How can a nanobody grip a helical surface where nonpolar side chains lie among many charged ones? Covering the nonpolar groups releases water, but covering a charge is costly unless it finds a partner. That is the problem posed by this site on a DUF309 domain-containing protein from Nautiliaceae.

The target sequence, which may be one domain of the protein, is: MNEFEKYKQYIINGQYFEAHEVLEEVWQELRKTDDEIQWAYKGLINAAVAMELKKRKRKEEVYKMVWGNFEKYRKFYELSEEIKKTAEFAEKYKPF

The starting nanobody (VHH) is: QVQLQESGGGSVQAGGSLTLSCAASGYSFDLFAMGWFRQAPGKENEGVAAISSSGRYTTYADSVKGRFTISRDNAKDTVYLRMNSLKPEDTAIYYCASLEVPSLSEDSVFYWGQGTQVTVSS

All structures and binding effects here are predicted by computation, and none is an experimental finding. Residues are numbered sequentially along each chain, without an antibody numbering scheme. Each design makes one mutation in the template, meaning the best nanobody so far, and only an improvement is carried forward.

Changing L to K at position 31, in CDR1, produces far looser predicted binding than the template gives. The leucine rests against target F17, V49, E52, L53 and R56, whereas the lysine design cannot be placed on the target reliably. A charged amine is probably costly to bury among these largely nonpolar groups, even with target E52 nearby.

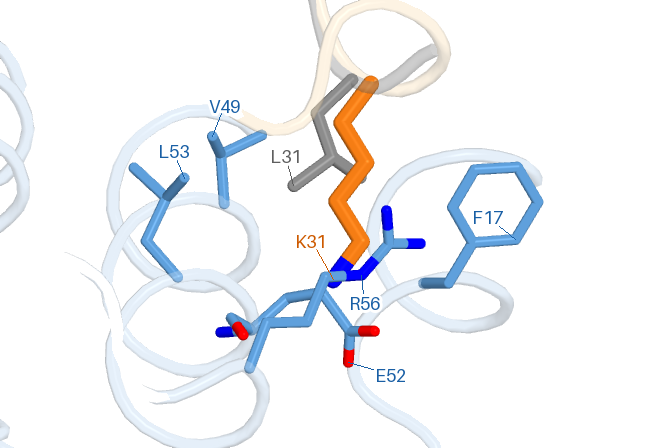
L to K at position 31, overlaid on the earlier pose, with the old side chain gray, the new one orange and target F17, V49, E52, L53 and R56 blue. Each close-up shows one of several predicted models, with close polar atoms joined by dashes; some don't hold up in repeat predictions, and the text doesn't count them.

The design containing Y to M at position 111, in CDR3, is predicted to bind more loosely. The tyrosine lies against target M65, and with methionine no dependable binding geometry emerges. A flat ring may give M65 a firmer surface than another flexible chain does.

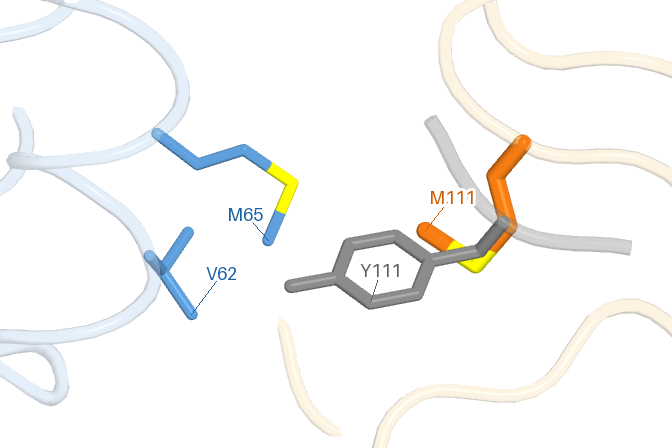
Y to M at position 111, beside target V62 and M65.

After F to L at position 110, the computed affinity is lower. This CDR3 phenylalanine covers target M65, V66 and N69. The leucine design has no trustworthy pose to inspect, but since both residues are nonpolar, the loss may reflect leucine's shorter reach or different shape.

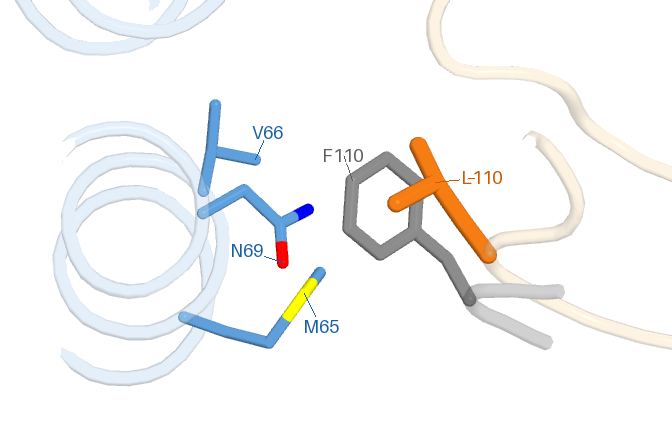
F to L at position 110, with target M65, V66 and N69.

Once L becomes G at position 31, the modelled interaction is undermined. Glycine has no side chain to replace the leucine's packing around target F17, V49 and L53, and the nanobody's placement becomes uncertain. Extra backbone freedom in CDR1 could add to the cost.

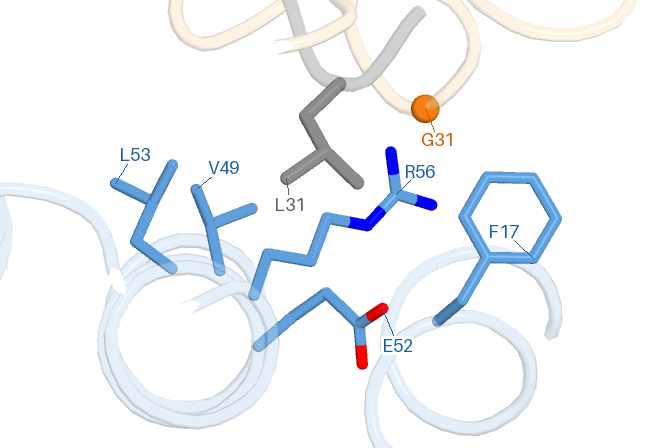
L to G at position 31, among target F17, V49, E52, L53 and R56.

Compared with the template, L to Y at position 31 produces looser predicted binding. Tyrosine offers ample surface for the target patch that leucine occupies, yet no convincing complex forms. Taken with lysine and glycine, this suggests that the patch is selective about shape as well as polarity.

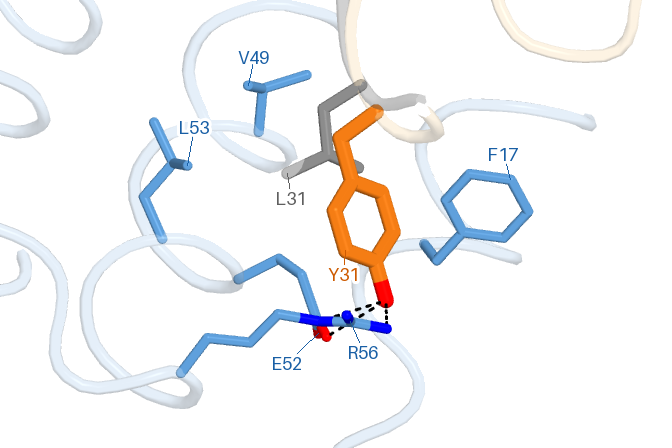
L to Y at position 31, with target F17, V49, E52, L53 and R56.

The design containing Y to D at position 27, in CDR1, is expected to bind about as tightly as the template. Tyrosine only grazes target R58, while aspartate settles against it. Elsewhere, binder E100 trades packing on target N69 for a hydrogen bond to it, and binder F32 loses target V66. These changes may offset one another, and the template keeps its tyrosine.

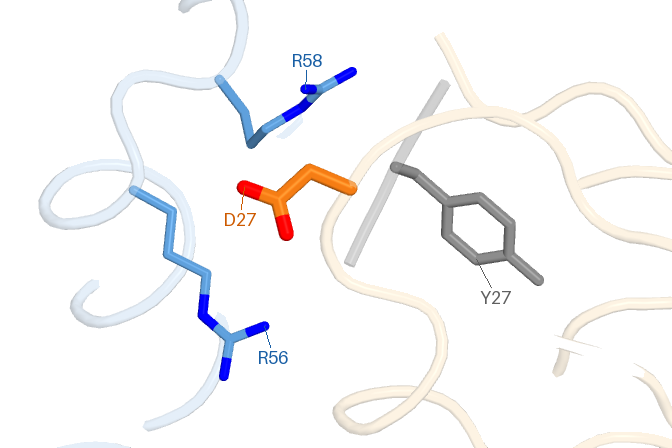
Y to D at position 27 near target R56 and R58, with the old binder overlaid on the new pose.

After E to T at position 100, in CDR3, the predicted affinity is lower. The glutamate forms a salt bridge with target K72, hydrogen bonds to N46 and Y73 and a backbone hydrogen bond to K42, and also lies against N69. Threonine is short, neutral and branched next to the backbone, but without a reliable pose it is unclear which difference matters.

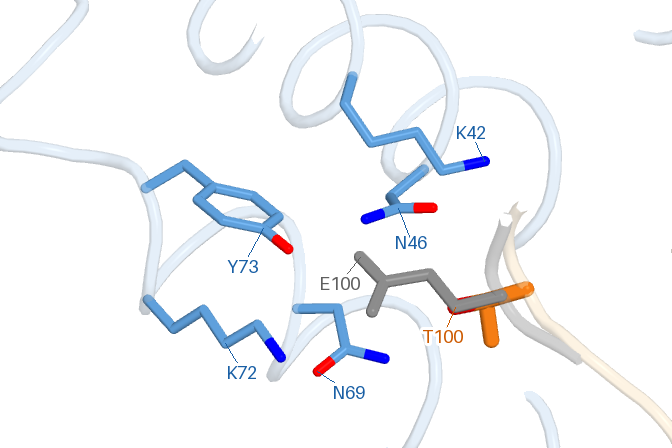
E to T at position 100, overlaid on the earlier pose, with target K42, N46, N69, K72 and Y73.

Once Y becomes I at position 57, in CDR2, the computed interaction is weakened. The tyrosine leans on target Q28, and the isoleucine design finds no well-defined position on the target. An aromatic ring with a polar tip plausibly suits this polar stretch better than a branched hydrocarbon.

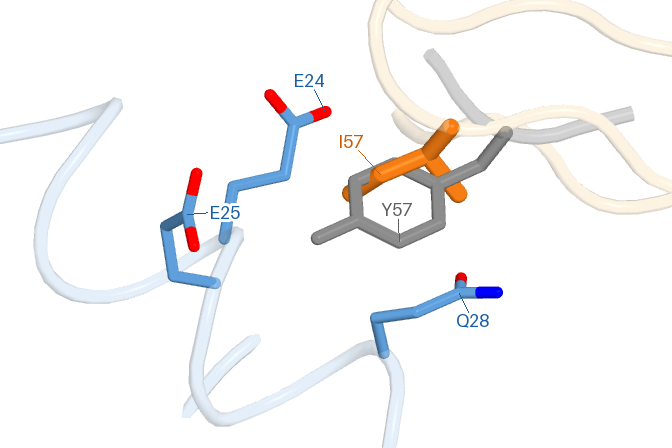
Y to I at position 57, beside target E24, E25 and Q28.

Changing E to S at position 100 produces far tighter predicted binding, and this design becomes the template. The glutamate's network, salt bridge included, gives way to a backbone hydrogen bond to target N46. Meanwhile binder S53 gains a hydrogen bond to target H20, and binder Y57 and T59 come against target E25 and R31 respectively, although binder P102 loses its backbone bond to R31.

A small residue here may let the loops seat better, with threonine's extra methyl group perhaps enough to prevent that. Notice that a residue rich in contacts can still be worth replacing.

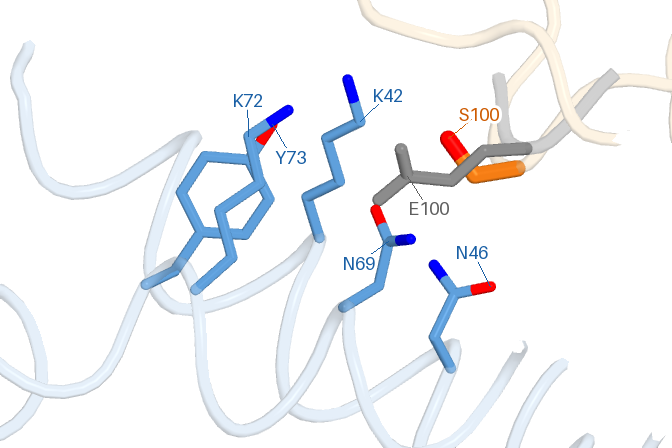
E to S at position 100, with target K42, N46, N69, K72 and Y73.

The design containing R to W at position 56, in CDR2, is predicted to bind far more loosely. In this template the binder's arginine only brushes target E25, and tryptophan makes no lasting contact. So small a change in contacts does not explain so large a loss, though longer-range attraction to the target's glutamates may matter.

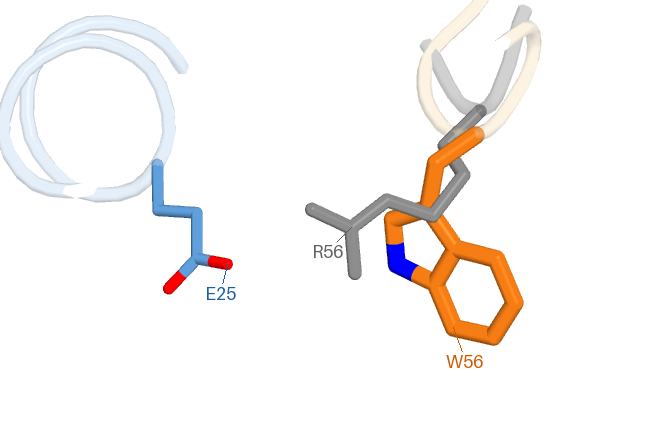
R to W at binder position 56, near target E25.

After S to D at position 108, in CDR3, the computed affinity is higher. The serine's hydrogen bond to target K42 becomes a salt bridge from aspartate. The likely benefit is a complementary charge at a spot already within reach of the lysine. The template now carries both S100 and D108.

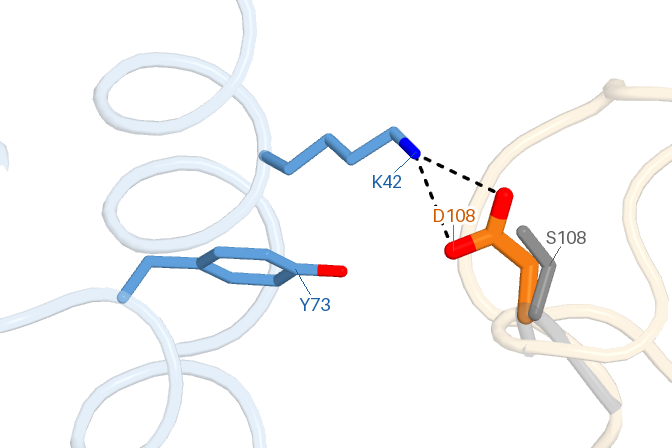
S to D at position 108, with target K42 and Y73.

Once S becomes T at position 53, in CDR2, the modelled interaction is roughly preserved. Both residues skim target F17 and H20, and threonine also skims E24. Binder T59 loses a hydrogen bond to target R31 and binder S103 comes away from target W27, apparently at little net cost. The serine stays.

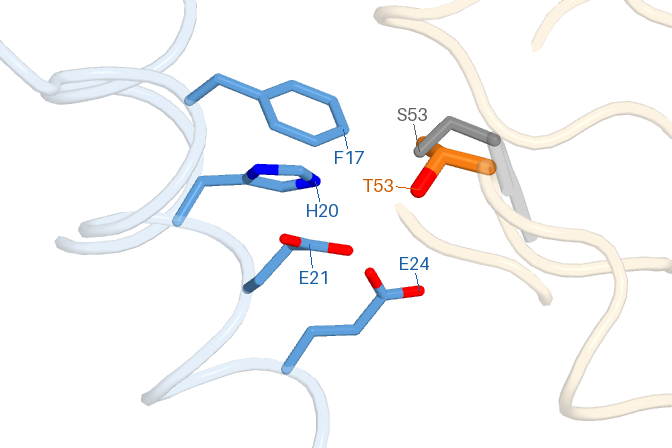
S to T at position 53, near target F17, H20, E21 and E24.

Relative to the template, V to Y at position 101, in CDR3, produces far looser predicted binding. Valine nestles among target W27, K42 and I45, whereas the tyrosine design yields no credible pose. The space between these side chains is probably too confined for a phenol ring.

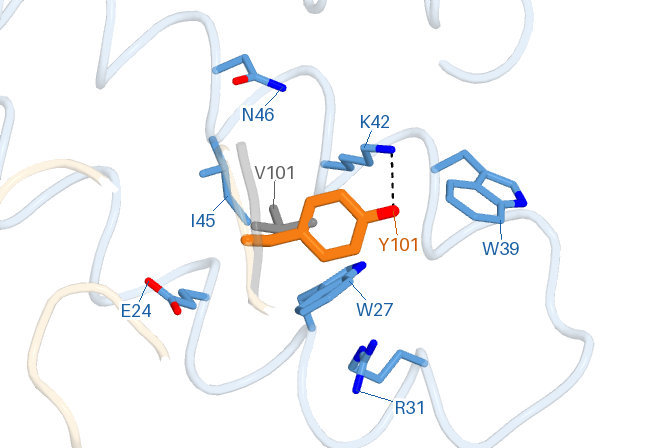
V to Y at position 101, amid target residues including W27, W39, K42 and I45.

The design containing S to Q at position 28, in CDR1, is expected to bind far more loosely. Serine hardly reaches target L53, R56 and R58, while glutamine presses against them all and forms a hydrogen bond to that R56. The contacts look richer and leave the loss unexplained.

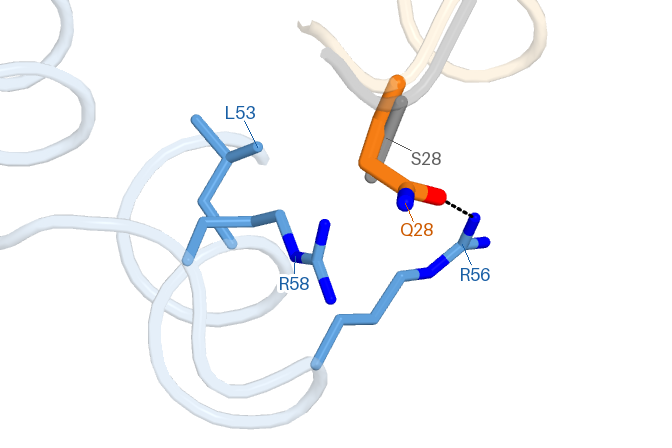
S to Q at position 28, with target L53, R56 and R58.

After V to L at position 101, the predicted affinity is lower. Leucine keeps target W27, K42 and I45 and adds E24. Binder S28, L31 and S100 gain interactions with target R56, V49 and N46 respectively, but binder Y57, T59 and P102 lose interactions with target E25, R31 and E24. The larger residue seems to nudge the interface out of its fit, consistent with the heavier penalty for tyrosine.

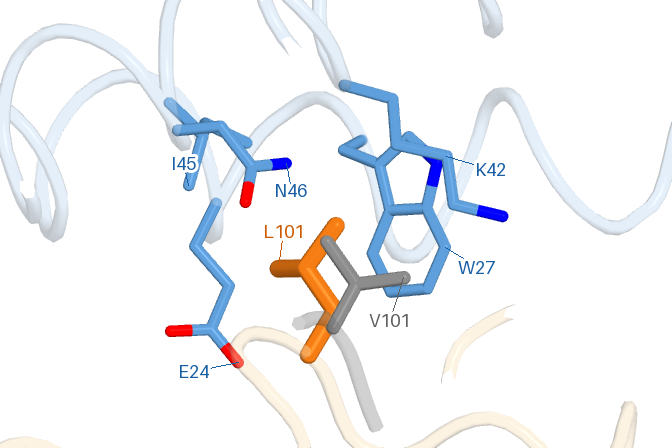
V to L at position 101, among target E24, W27, K42, I45 and N46.

Once L becomes I at position 31, the computed interaction is severely undermined. Isoleucine retains target E52, L53 and R56 but misses F17. Binder S100 and P102 gain hydrogen bonds to target N46 and R31, while binder T59 loses its bond to R31 and binder S103 leaves target W27. Moving the branch toward the backbone may spoil the fit, although the contacts only partly account for such a large effect.

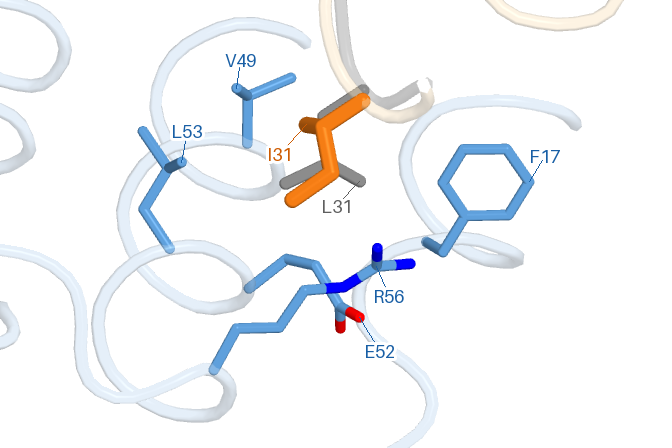
L to I at position 31, with target F17, V49, E52, L53 and R56.

Changing S to K at position 28 produces tighter predicted binding, and the lysine joins the template. Serine's glancing contacts with target L53, R56 and R58 disappear, and lysine holds no persistent contact of its own. Instead the pose shifts: binder L31 leaves target E52, L53 and R56, binder F32 gains target F17 and V49, and binder Y27 meets target R58. The benefit appears indirect, through a reseating of CDR1, and the glutamine result argues against length alone as the cause.

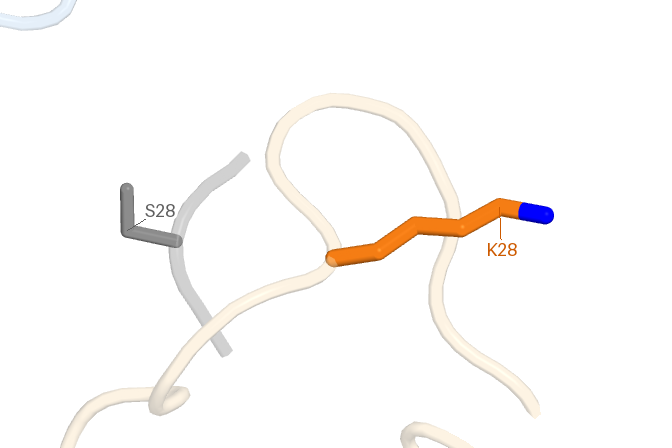
S to K at position 28, with the old binder overlaid on the new pose and no target residue close enough to draw.

The design containing S to G at position 53 is predicted to bind with essentially unchanged tightness. Serine now rests on target F17, and glycine gives that up without a replacement. Together with the threonine result, this suggests that the serine contributes little. The template is unchanged.

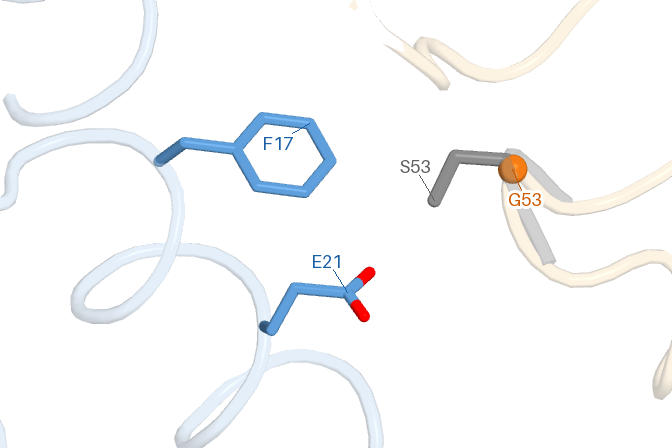
S to G at position 53, near target F17 and E21.

The best design overall combines S to K at position 28, E to S at position 100 and S to D at position 108. Its interface is modelled with confidence, and it is predicted to bind far more tightly than the starting nanobody.

Its sequence is: QVQLQESGGGSVQAGGSLTLSCAASGYKFDLFAMGWFRQAPGKENEGVAAISSSGRYTTYADSVKGRFTISRDNAKDTVYLRMNSLKPEDTAIYYCASLSVPSLSEDDVFYWGQGTQVTVSS

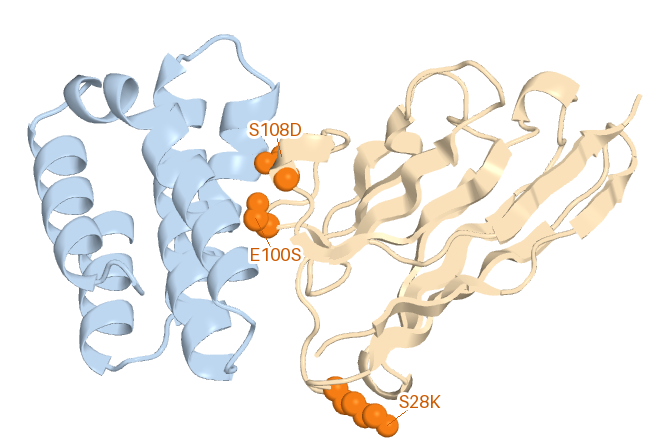
The whole final complex, with the target pale blue, the binder pale orange and the side chains that differ from the start as orange spheres.

For this target, the predictions favor a CDR3 with compact residues at positions 100 and 101 and acids facing the target's lysines. Binder S100 hydrogen bonds to target N46, V101 fits among target W27, K42 and I45, and P102 lies against target E24 and W27. Binder D108 pairs with target K42, and the unmutated binder D107 with target K72. Aromatic rings are preferred at positions 110 and 111, at least in the starting template, and end up covering target L53, V62 and V66 between them.

In CDR1, binder F32 finally occupies the patch around target F17, V49 and L53, with lysine favored at position 28. Leucine is preferred at position 31 over every alternative tried, though all those comparisons precede the shift in pose. In CDR2, the predictions favor arginine at 56 and tyrosine at 57, both engaging target E25, while position 53 accepts serine, threonine or glycine.

The changes to avoid, by these predictions, are enlarging position 101, putting threonine at 100 or glutamine at 28, trading the arginine at 56 for tryptophan, and replacing the rings at 57, 110 or 111 with aliphatic chains. Close fit and well-placed charge appear to matter more here than simply adding contacts.